Mutational trials on a minibinder against a Bacteroidota AAA family ATPase

The target is an AAA family ATPase from Bacteroidota, or possibly one domain of it.

Target sequence: MTQRIIFIGGIHGVGKGTLSEKICATTGLIPLSASDLIKWHEVSPDGKNKKVDNILSTQERLLKGLKHTVHEDNAYLLDGHFCLLNKSNQPEKVPIETFVGIDPNIISVIVDDIAAIINRLKLRDGKEYDLNTLNEMQKLEVEYAKEISVQLNIPLIIIKNSDPKELIQLIIKRTAQ

Starting binder sequence: NEFNFDDYPPELVRDFFSRLMAVMYLLKKGSSGEIQAEIRRYLGEMEELAKDYPQLREYLAAFRKYYGV

All structures described here, and every rise, fall or lack of change in affinity, are computed predictions rather than measurements.

The first trial makes the mutation Val13Ile in the starting binder, which serves as the reference until a variant improves on it. Val13 lies in the binder's first helix and packs against target His68. Predicted affinity is essentially unchanged. Ile13 rests on the same histidine, which suggests that its extra methylene group finds nothing more to bury. The reference keeps valine.

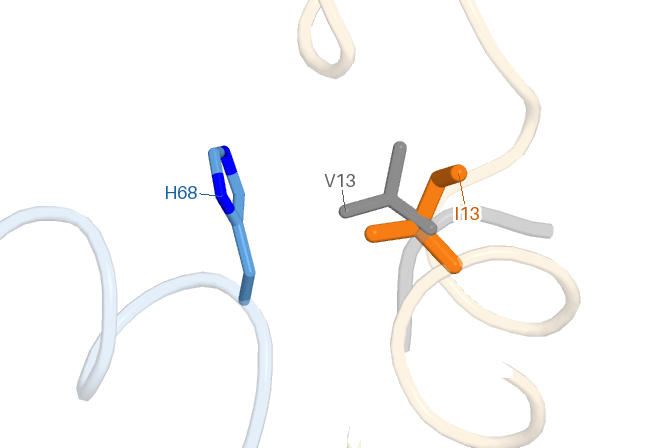
Val13Ile beside target His68, with the old side chain in gray, the new one in orange and target residues in blue. Here and below, any dashes link polar atoms that lie close in one sampled model; the description keeps to bonds found in a majority of the models.

Trial 2 tests Tyr66Phe in the binder's third helix, where the tyrosine lies against target Val43. The mutation leaves predicted affinity about where it was and is not kept. Phe66 preserves the contact with Val43, so the tyrosine hydroxyl appears to contribute little.

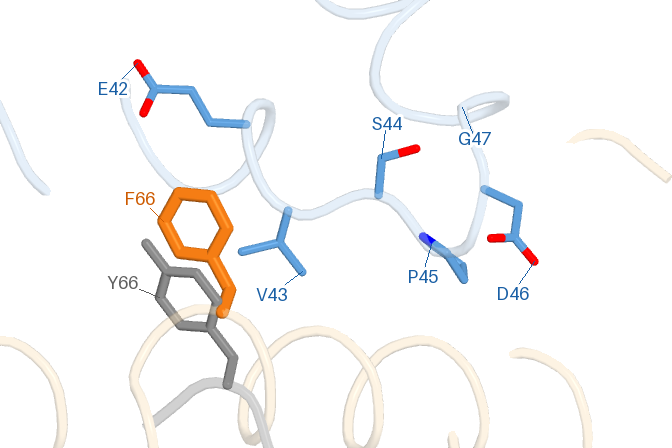
Tyr66Phe with the target stretch from Glu42 to Gly47.

Trial 3 combines Glu2Asp/Val13Lys. Glu2, in the binder's N-terminal loop, has no persistent contact with the target, while Val13 sits against His68. Predicted affinity holds steady, and neither mutation is retained. Asp2 also lacks a stable partner, Lys13 only grazes His68, and binder Met21 gains a contact with target Trp40. Close packing at position 13 seems dispensable, although the new Met21 contact could be masking a small loss.

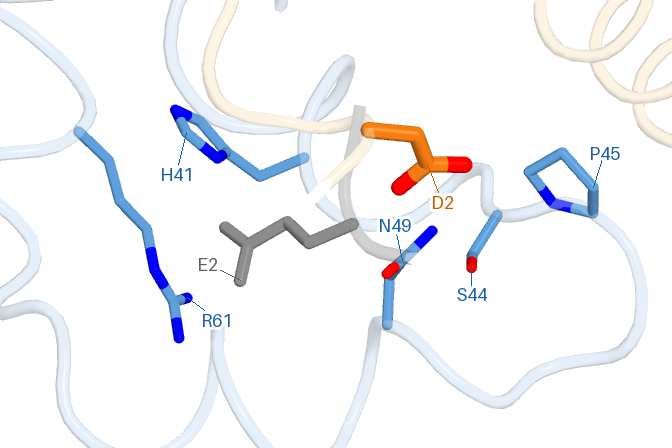
Glu2Asp with target His41, Ser44, Pro45, Asn49 and Arg61.

In trial 4, Lys28Tyr replaces a first-helix lysine that forms a salt bridge with target Asp36. Predicted affinity falls sharply, and the mutation is discarded. The variant has no reliable binding pose, so contacts cannot be assigned to Tyr28. The likely cost is the lost charge pair, since a neutral ring cannot compensate the aspartate as a lysine does, although the ring's bulk may also matter.

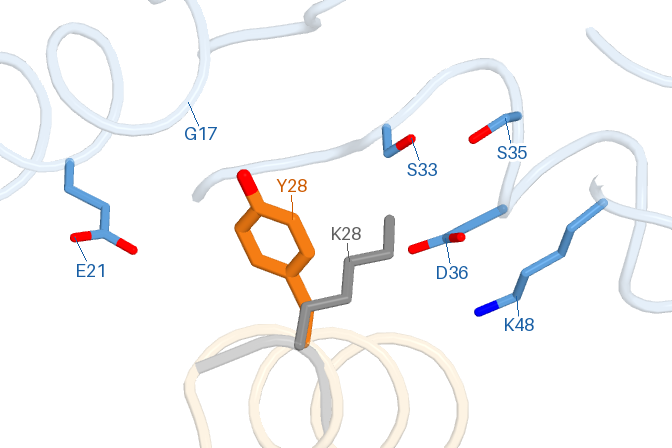
Lys28Tyr overlaid on the reference pose, with target residues including Ser33, Ser35 and Asp36.

Trial 5 returns to the tyrosine that rests on target Val43, this time with Tyr66Lys. Predicted affinity rises, and the variant becomes the reference. Lys66 makes only light contact with target Glu42 and Val43, while binder Met24 picks up packing against target Lys39. Since phenylalanine made no difference here, a flexible, positively charged side chain near Glu42 may suit the site better than either ring. No salt bridge from Lys66 is modelled, however, so the explanation is tentative.

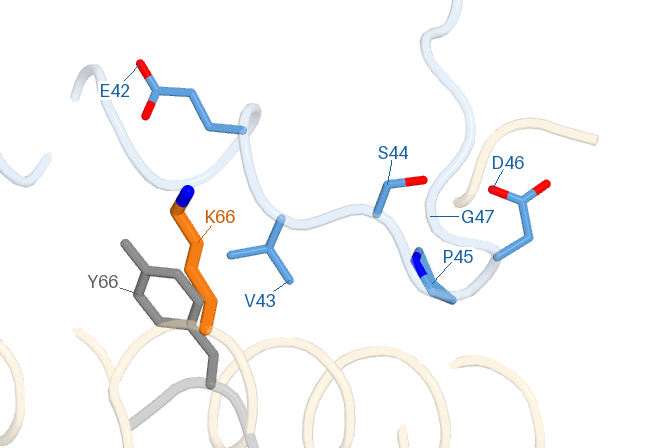
Tyr66Lys with target Glu42, Val43 and the following residues through Gly47.

Trial 6 introduces Glu2Phe. In the current reference, Glu2 lies against target Lys50. There is no appreciable change in predicted affinity, and glutamate stays. Phe2 packs on target Val52 instead, and binder Asp6 gains a salt bridge with target Lys67. The terminal loop seems able to exchange one peripheral contact for another without net benefit.

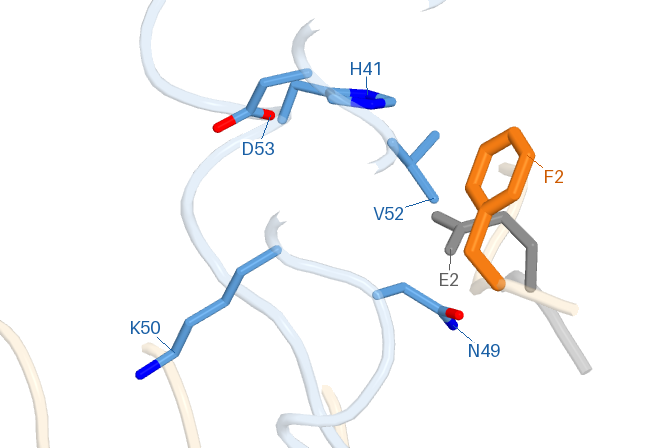
Glu2Phe among target His41, Asn49, Lys50, Val52 and Asp53.

Trial 7 examines Met24His in the first helix, where the methionine packs against target Asp36 and Lys39. Predicted affinity stays level, so the reference stands. His24 forms a hydrogen bond to Asp36 and packs on Val43, and the binder shifts on the target. Binder Phe5 gains contacts with target Pro45 and Asp46, and binder Glu11 reaches target His71. In exchange, the binder loses the salt bridge from its Asp6 to Lys64, the packing of its Val13 on His68, and the hydrogen bond from its Tyr59 to the Trp40 backbone. These gains and losses plausibly cancel, showing why a new hydrogen bond has to be judged along with the rest of the interface.

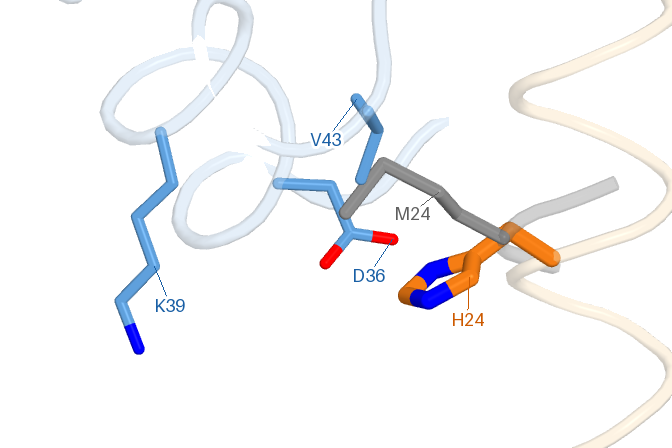
Met24His with target Asp36, Lys39 and Val43.

Trial 8 makes Tyr25Arg, at a first-helix position whose ring packs against Pro31 in a target strand. A large fall in predicted affinity follows, and tyrosine is retained. The variant cannot be placed on the target with confidence. Aromatic rings stack well against proline, and a flexible, charged arginine is probably a poor substitute for that broad, largely nonpolar face.

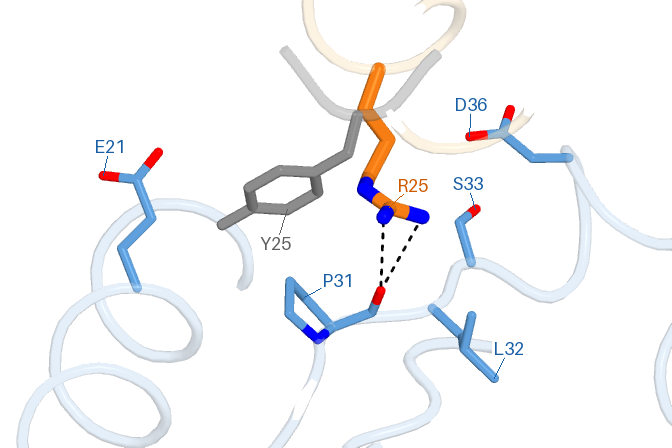
Tyr25Arg with target Glu21, Pro31, Leu32, Ser33 and Asp36.

Trial 9 pairs Asn4His/Ser18Asp. Binder Asn4, in the terminal loop, brushes target Lys64, and Ser18, in the first helix, lightly touches target Thr69. Predicted affinity falls steeply, and both mutations are dropped. No dependable pose emerges, and the slight original contacts do not explain so large a loss. One possibility is that Asp18 brings a charge into a close-fitting site with no partner for it, but neither mutation is tested alone.

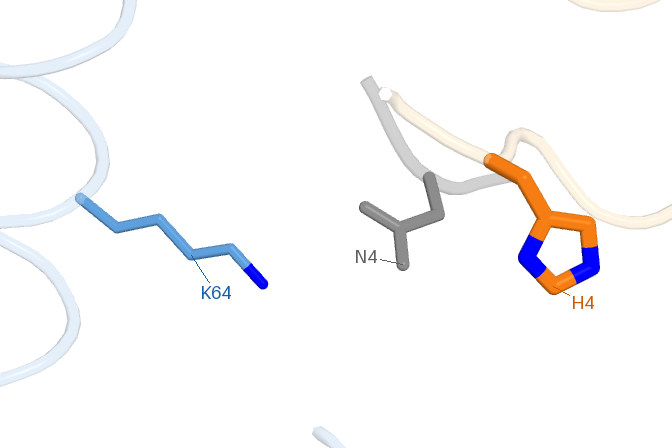
Asn4His overlaid on the reference pose, near target Lys64.

In trial 10, Lys66Arg changes the binder lysine that skims target Glu42 and Val43. Predicted affinity is comparable to that of the reference, which keeps lysine. Arg66 does form a salt bridge with Glu42, but an exposed ion pair often gains little once the cost of displacing water and ordering the side chains is paid. Across the four residues tried here, the pattern suggests that positive charge matters more than which basic residue supplies it.

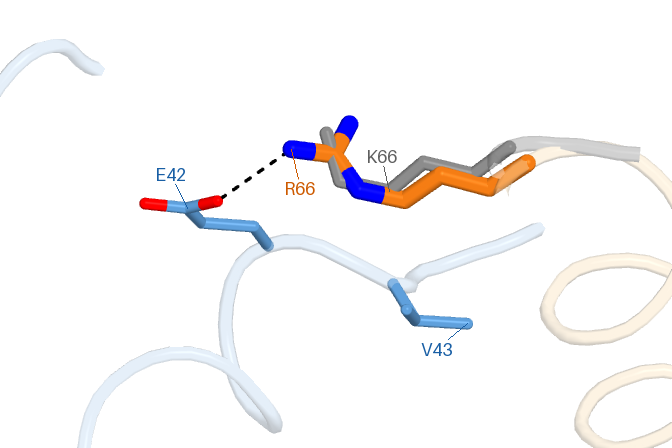
Lys66Arg beside target Glu42 and Val43.

Trial 11 applies Glu2Leu/Leu20Ala. Binder Glu2 contacts target Lys50, whereas Leu20, in the first helix, has no sustained target contact. The pair causes predicted affinity to fall substantially and is set aside. The binding pose becomes uncertain. Because position 2 has already tolerated aspartate and phenylalanine, Leu20Ala is the more likely cause, perhaps by removing internal packing that supports the binding helix. The trial does not separate the two effects.

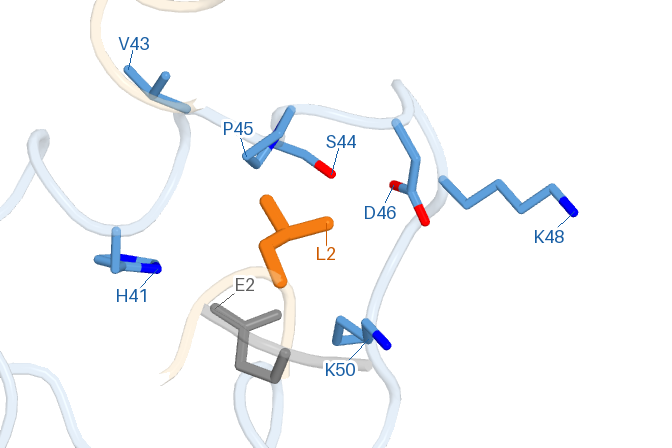
Glu2Leu overlaid on the reference pose, with target residues including Pro45, Asp46, Lys48 and Lys50.

Trial 12 revisits the binder tyrosine that lies on target Pro31, using Tyr25Leu. Predicted affinity falls by a wide margin, and the reference is unchanged. The leucine variant has no well-defined pose. With both a charged and an aliphatic replacement faring poorly, hydrophobicity alone seems insufficient. The site probably needs the tyrosine's flat ring, its hydroxyl, or both.

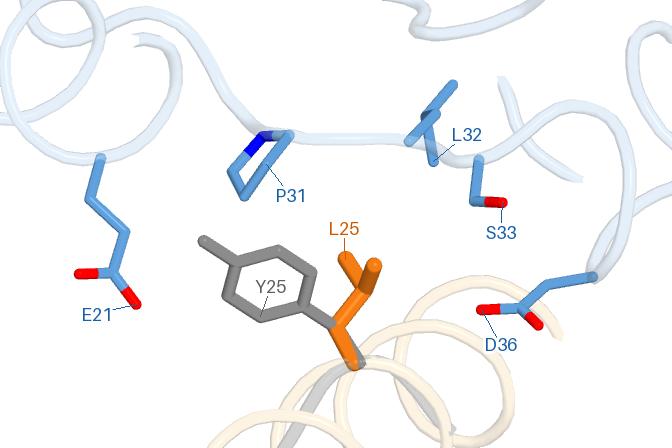
Tyr25Leu overlaid on the reference pose, with target Glu21, Pro31, Leu32, Ser33 and Asp36.

Trial 13 tests Glu2Ser, shortening and neutralizing the loop residue that contacts target Lys50. The effect on predicted affinity is negligible, and the mutation is not adopted. Ser2 makes only a glancing contact with target Asn49. A small polar residue thus does about as well as glutamate or phenylalanine, consistent with a position that adds little to the interface.

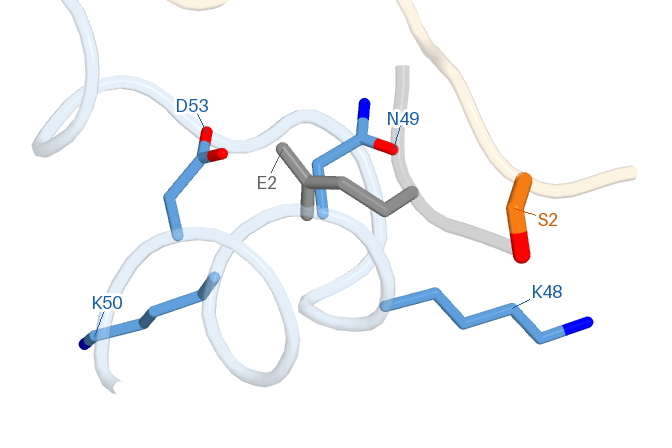
Glu2Ser with target Lys48, Asn49, Lys50 and Asp53.

Trial 14 combines Leu27Arg/Lys29Leu in the binder's first helix. Leu27 has no regular contact with the target, and Lys29 just reaches target Glu21. Predicted affinity rises sharply, and the double mutant becomes the reference. Arg27 still has no stable target partner, while Leu29 packs against Gly17 and Glu21 in a target helix. The pose also shifts. Binder Phe5 gains packing on Pro45, and binder Arg14 packs on Thr69 and forms a hydrogen bond to the Lys67 backbone. The salt bridge from binder Asp6 to Lys64 is lost, as is the packing of binder Val13 and Phe17 on His68.

Leucine may fit the surface left open by the glycine better than a lysine that scarcely engaged Glu21. Arg27 could also help indirectly, by altering the binder's own packing or charge. Neither mutation is tested alone, so the gain belongs to the pair and the accompanying rearrangement.

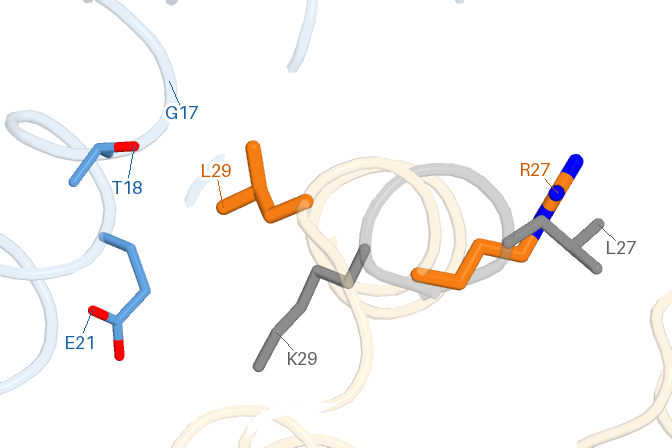
Leu27Arg/Lys29Leu with target Gly17, Thr18 and Glu21.

Trial 15 introduces Glu2Phe/Ala61Glu. In the shifted pose, binder Glu2 sits close to the like charge of target Asp46, while Ala61, in the third helix, has no lasting target contact. Predicted affinity falls markedly, and neither mutation is carried forward. The variant yields no trustworthy pose, even though it removes a potential repulsion. Glu2Phe was neutral in trial 6, which points toward Ala61Glu, possibly because a larger, charged residue disturbs the packing of the binder's helices. That earlier trial used a different reference, so the attribution remains uncertain.

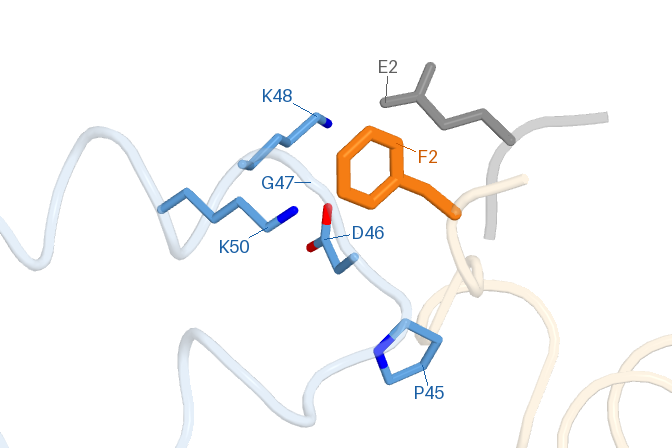
Glu2Phe overlaid on the reference pose, with target Pro45, Asp46, Gly47, Lys48 and Lys50.

The best design overall is the reference from trial 14, which carries Leu27Arg/Lys29Leu/Tyr66Lys. Its predicted affinity is far above that of the starting binder, and its interface is modelled with confidence.

Final binder sequence: NEFNFDDYPPELVRDFFSRLMAVMYLRKLGSSGEIQAEIRRYLGEMEELAKDYPQLREYLAAFRKKYGV

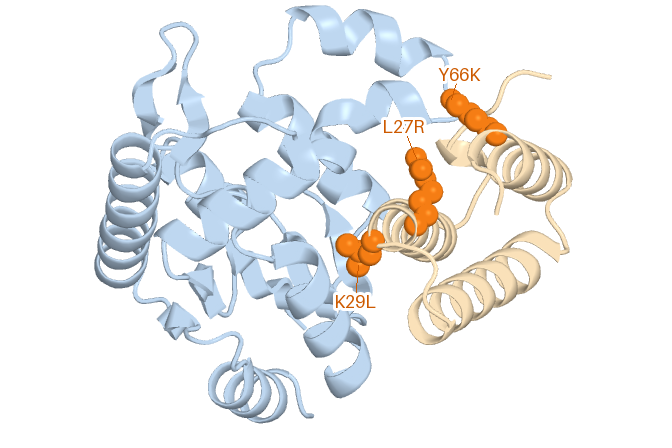
The whole final complex, with the target in pale blue, the binder in pale orange and side chains that differ from the start as orange spheres.

For this target, the predictions favor an interface built mainly on the binder's first helix. The clearest preferences are tyrosine at position 25 and lysine at position 28. In the final model, Tyr25 packs against target Ser20, Pro31, Ser33 and Asp79 and forms a hydrogen bond to Asp79, while Lys28 pairs with Asp36. Leucine at 29, covering target Gly17 and Glu21, is favored together with arginine at 27. A basic residue is preferred over an aromatic one at 66, although Lys66 has no steady target contact in the final pose.

Other contacts are supported by the model but untested by mutation. Binder Met21 lies against target Leu32, Asp36, Leu37, Trp40 and Val43, and Phe5 and Phe17 cover Trp40 and Pro45, suggesting a need for sizeable nonpolar side chains. Binder Arg14, Asp15 and Tyr59 supply hydrogen bonds to the Lys67 backbone, to His71 and Asn74, and to the Val43 backbone, respectively.

Positions 2, 13 and 24 tolerate some changes without predicted benefit. The predictions argue against arginine or leucine at 25 and tyrosine at 28. Less certainly, because each was tried only in a pair, they argue against acidic residues at 18 or 61 and against shortening Leu20, so even positions with little or no target contact call for care.